Editing a nanobody against an SMI1/KNR4 family protein

The target is an SMI1/KNR4 family protein from Bacteroidales.

Target sequence: MKSDYEEIRNLMFKLSHLGVWKFSEEGGFFIGETPYRRTTVWQNTIFPKISMKEVEIMEDEMHRRIAPSYVDFLTSFSNGLRVHRTLSLYGYRYSFKRDAAHNQQPFNLVWINQTEKPRNSTDDMFFIGTYNWDHSYLYVTPDQKVHFCHRWDATSLLTWDSITDMLISEINRIYTLFDDNGMEIDPEHPSIPVI

Starting nanobody, numbered sequentially rather than by an antibody scheme: QVQLVESGGGLVQSGDSLRLSCTASGRLFNPDLNGWYRQAPGKRRELVADIFLDGRTFYADSVKGRFTISRDNTKDTVYLQMNSLKPEDTAVYYCNALDYEDSDFYWGKGTQVTVSS

The predicted pose of the binder on its target:
Amino acid sequence: MKSDYEEIRNLMFKLSHLGVWKFSEEGGFFIGETPYRRTTVWQNTIFPKISMKEVEIMEDEMHRRIAPSYVDFLTSFSNGLRVHRTLSLYGYRYSFKRDAAHNQQPFNLVWINQTEKPRNSTDDMFFIGTYNWDHSYLYVTPDQKVHFCHRWDATSLLTWDSITDMLISEINRIYTLFDDNGMEIDPEHPSIPVI
Amino acid sequence: QVQLVESGGGLVQSGDSLRLSCTASGRLFNPDLNGWYRQAPGKRRELVADIFLDGRTFYADSVKGRFTISRDNTKDTVYLQMNSLKPEDTAVYYCNALDYEDSDFYWGKGTQVTVSS
Repeated sequence: MKSDYEEIRNLMFKLSHLGVWKFSEEGGFFIGETPYRRTTVWQNTIFPKISMKEVEIMEDEMHRRIAPSYVDFLTSFSNGLRVHRTLSLYGYRYSFKRDAAHNQQPFNLVWINQTEKPRNSTDDMFFIGTYNWDHSYLYVTPDQKVHFCHRWDATSLLTWDSITDMLISEINRIYTLFDDNGMEIDPEHPSIPVI
Repeated sequence: QVQLVESGGGLVQSGDSLRLSCTASGRLFNPDLNGWYRQAPGKRRELVADIFLDGRTFYADSVKGRFTISRDNTKDTVYLQMNSLKPEDTAVYYCNALDYEDSDFYWGKGTQVTVSS
């Protein structure tokens, strides 16, 4: 597990030739600056990890426990994650103010678990992230496996044994969709793992 | 500061049509995703439809074939055409917008749609 987080970090930093900005002394990084519209954006984001206090705040707000393996990810590695602006893992959001630092925080993990869920979803599915292509979901089950489903149907279409297995697999797959300049090879190709 | 304003709600009879509009003010032009959600009393807010910047659309099963989401980028406005309305469609309808770089949604205040039998 610790060596898996080091591997994930190494994968995320493969875009370092496109620039790196450490935005937080606590370990926040933007990696891979690329053109976007009339400005630039960062392809990968690692957020500062959180403590059990922020985890407990979220659990109290949701009235449920966060999946134990995702608690480990949040407290040992990163408060969420953004991979090639394609995959987003959610976390604790300190502020909802619209200021210059608003992108230094992840999507709200509380929100994804309190909003509309796909049909046939169950209370033991813990949602951790989305794909930008179509807002398909990733969720964790009590056995700590990770599942991919489409937005409207929680039927599992792909399963990984753990969050770290999912991230290693998905980061490598997502990298095949982009060129060395960090640009999508085919913007019309679905970037989700199962079409 | 971005604000989303819904309009077009009201009281109609079963089988009628309504068109909801959601207009953005401020600096949020052509967001990556626009959506319509609805919330009936005592129920969770549920996604009804959304539209991506590239024009792809998605619909909840309960509204497929009856509702159509569209966007006019020249007016910063998103529409929800609701045909063949049923009493089960009664809810407050909220629009939202997402620019991926903001890592959060902008929400409107909602508009009431009531469908009598």

All structures here, and all gains, losses and ties in binding, are computed rather than measured.

The first variant makes L33P, L53R and R56L in the starting binder, our baseline. Leu33 grazes the target's His135 and Arg151, Leu53 grazes its Arg37, and Arg56 packs on its Trp133 and hydrogen-bonds to that residue's backbone. Given these edits, predicted binding drops sharply. The binder sits differently, with Pro33 on the target's Arg98, Arg53 reaching Tyr90, Phe107 and Trp111, and Leu56 on Phe96. These contacts apparently cannot replace the original fit.

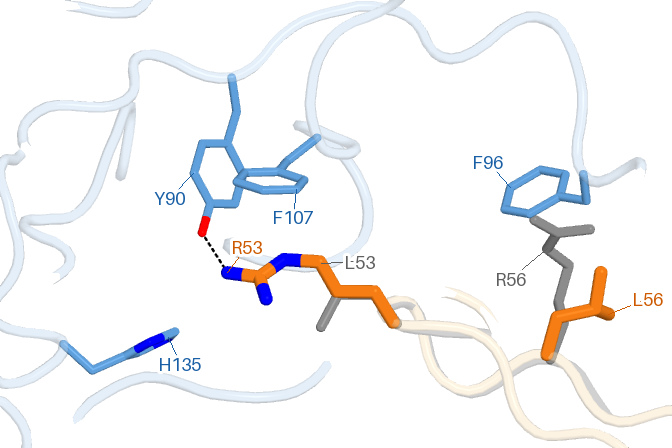
L53R and R56L in overlaid binders near the target's Tyr90, Phe96, Phe107 and His135, with old side chains gray, new ones orange and target residues blue. In every panel, a dashed line is a polar contact in that particular model; some don't hold up in repeat predictions, and the text doesn't count them.

Next come F29G, F52M and R56L. Phe29 has no steady partner, while Phe52 lies against the target's Trp133 and Asp134, and Arg56 also holds Trp133. Following these edits, the target is predicted to be bound far worse than by the baseline. No reliable pose emerges, perhaps because both residues holding Trp133 change together.

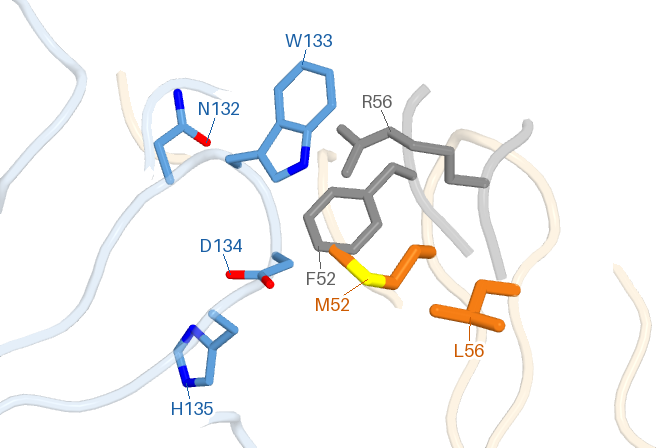
F52M and R56L beside the target's Trp133 and Asp134.

Another variant combines D32V, Y100F and S103N. Asp32 hydrogen-bonds to the target's Tyr36 and salt-bridges to its Arg37. Tyr100 packs on the target's Phe107 and Asn132, with a backbone bond to Arg82, while Ser103 hydrogen-bonds to Arg82 and, through its backbone, Arg93. What these edits do in the model is reduce binding. Phe100 and the binder's Asn103 keep those contacts, the latter adding more, but Val32 only brushes the target's Asn132. The lost salt bridge is a plausible cause, though the binder's Asn30 also releases Arg37, and Phe52 leaves Trp133.

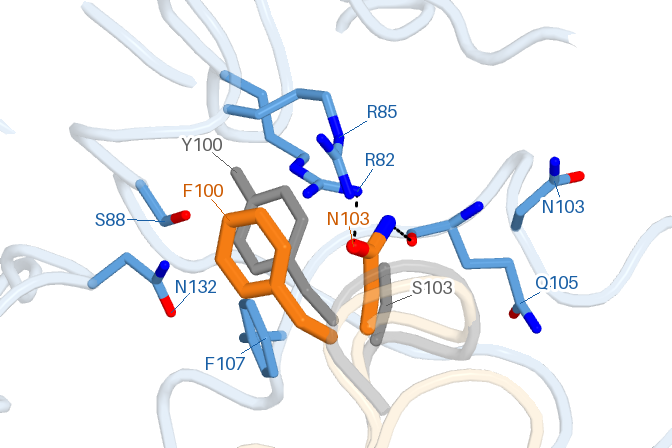
S103N and Y100F near the target's Arg82, Phe107 and Asn132.

Y100T and D104W replace the ring lying on the target's Phe107 and an aspartate that touches its Phe96 and salt-bridges to Arg98. This variant is predicted to be a much weaker binder than the baseline. It has no dependable pose. Either losing the ring or trading a small acid for a bulky indole could be responsible.

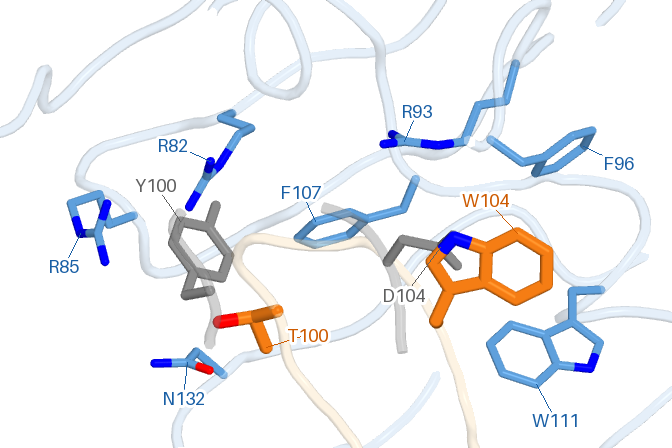
D104W and Y100T near the target's Arg93, Phe96 and Phe107.

L33K, R56S and F58L alter the light touch on the target's His135 and Arg151, the hold on Trp133, and a ring packed against Asp134 and Trp152. Modelled binding falls steeply, and the binder finds no convincing placement. Shorter side chains at 56 and 58 may leave the target's tryptophans poorly covered.

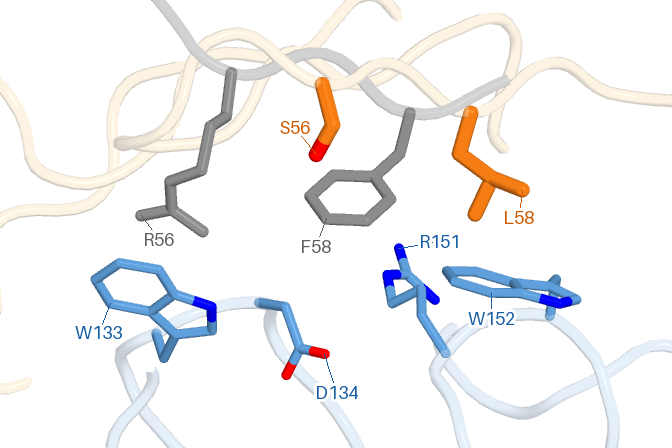
F58L and R56S beside the target's Trp133, Asp134 and Trp152.

Now take N30L, D50S and Y59E. Asn30 bonds through its backbone to the target's Arg37, Asp50 salt-bridges to Arg151, and Tyr59 skims Trp152. The target is expected to be bound about as well as before, so the baseline stays. Leu30 keeps the backbone bond, Ser50 hydrogen-bonds to Arg151, and Glu59 has no steady partner. A neutral polar group seems able to stand in for the acid at 50.

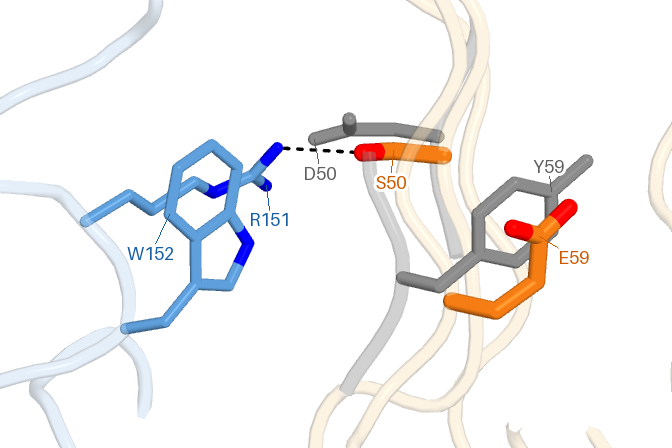
D50S and Y59E near the target's Arg151 and Trp152.

Y100D and Y106S remove the rings resting on the target's Phe107 and Arg98, respectively. Their computed effect is to reduce binding greatly. No credible pose remains. Aspartate is probably a poor match for the nonpolar face of Phe107, although the loss of Tyr106 may contribute.

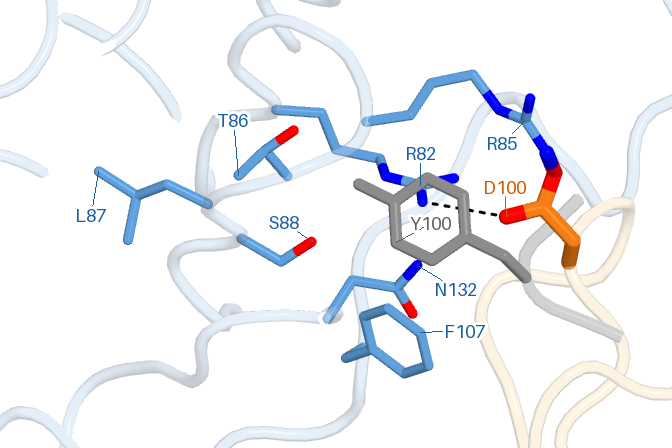
Y100D near the target's Arg82, Phe107 and Asn132.

D50G and F52I change the partner of the target's Arg151 and the ring against Trp133 and Asp134. The variant is predicted to bind much more weakly than the baseline, and its placement is uncertain. Glycine cannot offer the side-chain hydrogen bond that serine did, and branched isoleucine may fit badly where a flat ring lay.

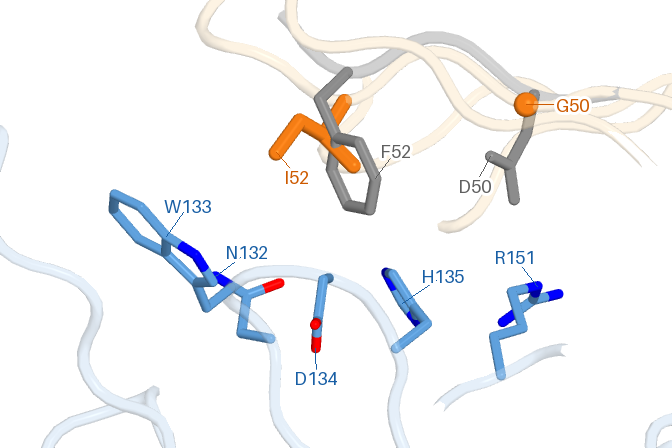
F52I and D50G near the target's Trp133, Asp134 and Arg151.

S103M, on its own, replaces the serine bonded to the target's Arg82 and Arg93. Predicted binding stays about level, and the baseline is unchanged. Met103 keeps the backbone bond to Arg93 and packs against the target's Arg82, Asn103, Pro106 and Phe107. The new packing may offset the lost hydroxyl bond, suggesting room here for a larger side chain.

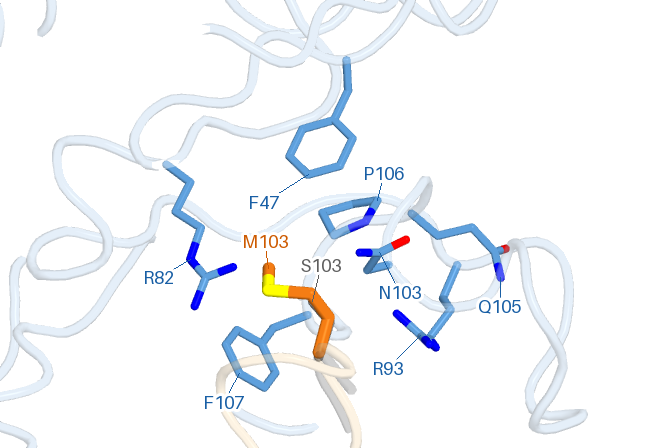
S103M among the target's Arg82, Asn103, Pro106 and Phe107.

F58Y and L98I are conservative edits to residues packing on the target's Asp134 and Trp152, and on its Phe107, respectively. Following them, the target is predicted to be bound better, and this variant becomes the baseline. Tyr58 stays on Trp152 and Ile98 on Phe107. The binder's Tyr100 gives up its backbone bond to Arg82 but now packs on and hydrogen-bonds to the target's His135. A subtle resettling of the CDR3 loop may explain the gain, which cannot be assigned to either edit alone.

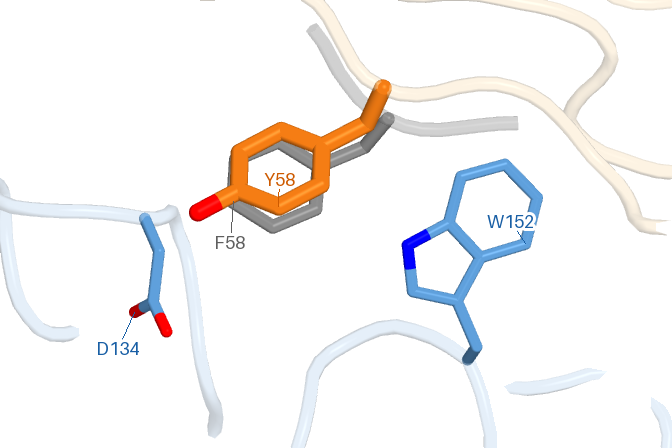
F58Y beside the target's Asp134 and Trp152.

F52H changes only the ring against the target's Trp133 and Asp134. What it does in the model is cut binding severely. His52 keeps Asp134 but loses Trp133, and the binder's Tyr100 no longer packs on His135. This single edit suggests that the site needs phenylalanine's larger, nonpolar ring, which would also fit the results with methionine and isoleucine.

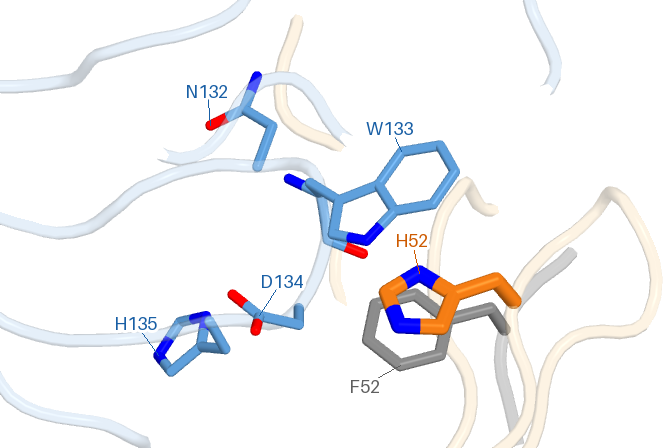
F52H beside the target's Trp133, Asp134 and His135.

F105Q replaces a ring that, in this baseline, packs on the target's Trp111 and Glu116. The F105Q variant is a stronger predicted binder and is carried forward. The binder's Gln105 still lies on Trp111 and now hydrogen-bonds to Glu116. An amide likely suits this mixed surface because it can both pack against a ring and donate to a carboxylate.

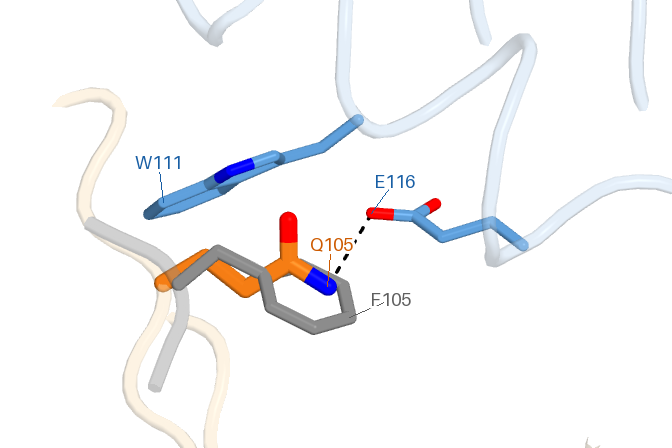
F105Q beside the target's Trp111 and Glu116.

Y100W and S103G come next. Tyr100 now contacts the target's Phe107, Asn132 and His135, while Ser103 bonds to Arg82 and Arg93 and packs on Pro106 and Phe107. Given these edits, computed binding drops a long way. Trp100 loses His135, and Gly103 retains only the backbone bond to Arg93. Both the missing tyrosine hydroxyl and the emptied space at 103 may matter.

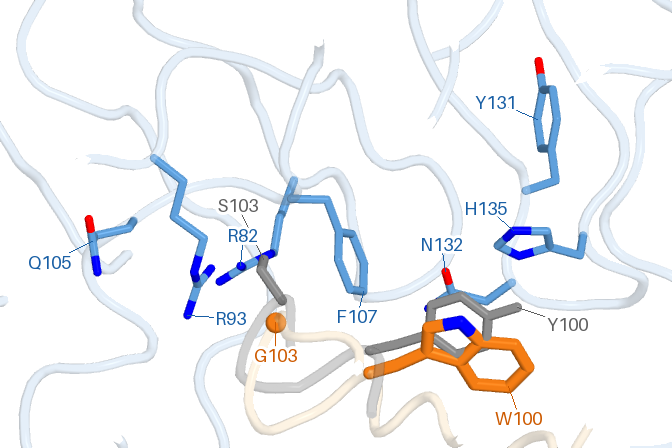
S103G and Y100W near the target's Arg82, Arg93, Phe107 and His135.

R56Y, Y58R and Y100L change the residues holding the target's Trp133, its Trp152, and its Phe107 and His135, respectively. The target is predicted to be bound far worse than by the baseline. With no trustworthy pose and several anchors altered at once, the loss cannot be traced to one edit.

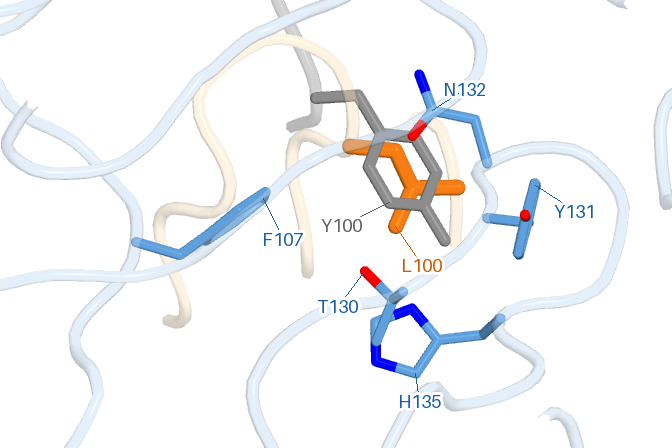
Y100L near the target's Phe107, Asn132 and His135, with the variant overlaid on the baseline.

D102E, S103F and D104L rework a stretch of CDR3. Asp102 contacts the target's His102 and Asn103 and salt-bridges to Arg98, Ser103 sits by Arg82, Pro106 and Phe107, and Asp104 salt-bridges to Arg93 and Arg98. What these edits do is boost predicted binding, giving a new baseline. Glu102 keeps a hydrogen bond to His102, and Leu104 packs on Arg98 and His102. Phe103 nestles among the target's Phe47, Arg82, Asn103, Pro106 and Phe107. Filling this pocket may outweigh the lost salt bridges, but methionine alone made no difference there, and the credit belongs to the set.

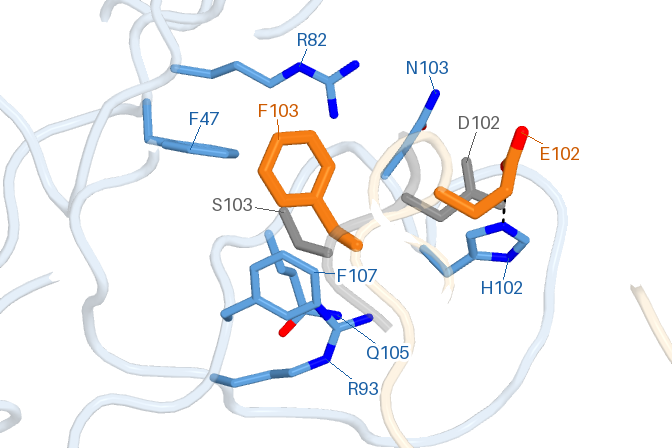
S103F and D102E near the target's Phe47, Arg82, His102 and Phe107.

F29L trims a ring that now rests on the target's Arg98. This variant is essentially no different from the baseline in predicted binding and is not kept. Leu29 makes only glancing contact with Arg98, so that packing probably contributes little.

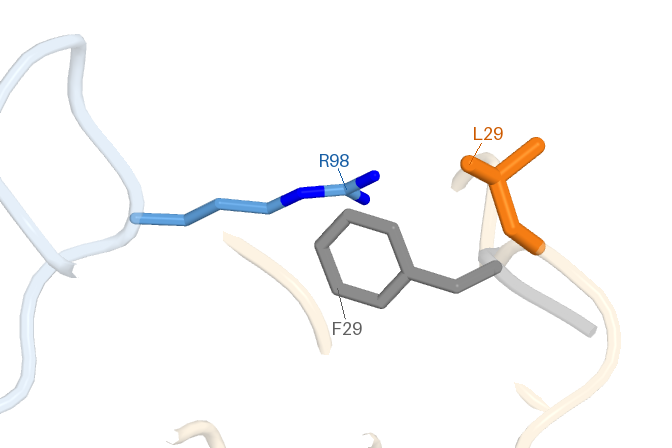
F29L beside the target's Arg98.

The best design overall carries F58Y, L98I, D102E, S103F, D104L and F105Q. It has a confidently modelled interface and is predicted to bind far better than the starting nanobody.

Final sequence: QVQLVESGGGLVQSGDSLRLSCTASGRLFNPDLNGWYRQAPGKRRELVADIFLDGRTYYADSVKGRFTISRDNTKDTVYLQMNSLKPEDTAVYYCNAIDYEEFLQYWGKGTQVTVSS

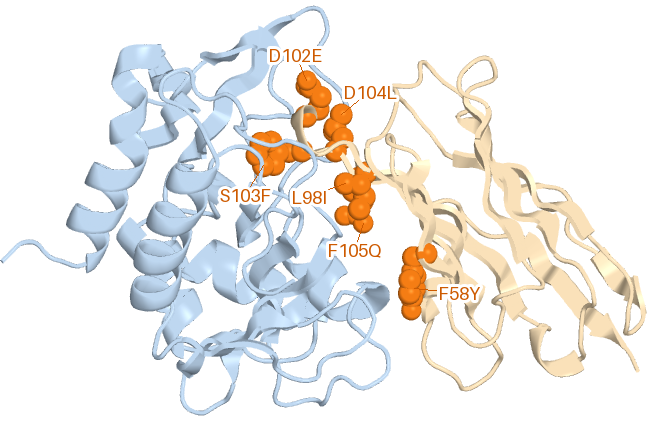
The final complex, with the target pale blue, the binder pale orange and side chains that differ from the start as orange spheres.

The predictions favor a binder that covers the target's aromatic residues while meeting nearby polar groups. In CDR2, that means phenylalanine at 52 by the target's Trp133 and Asp134, arginine at 56 on Trp133, and an aromatic ring at 58 on Trp152. Position 50 appears to need a polar partner for the target's Arg151, either aspartate or serine.

In CDR3, they favor isoleucine at 98 and tyrosine at 100 against the target's Phe107, with the tyrosine also reaching His135. The binder's Glu101, never varied, pairs with the target's Arg82 and Arg85. Phenylalanine in the pocket at 103 does well flanked by glutamate and leucine, and glutamine at 105 suits the target's Trp111 and Glu116.

They disfavor histidine at 52 most directly. Every variant that replaced the binder's Asp32, Arg56 or Tyr100, or put glycine at 50 or 103, also lost predicted binding, though always alongside other edits, so those warnings are less certain.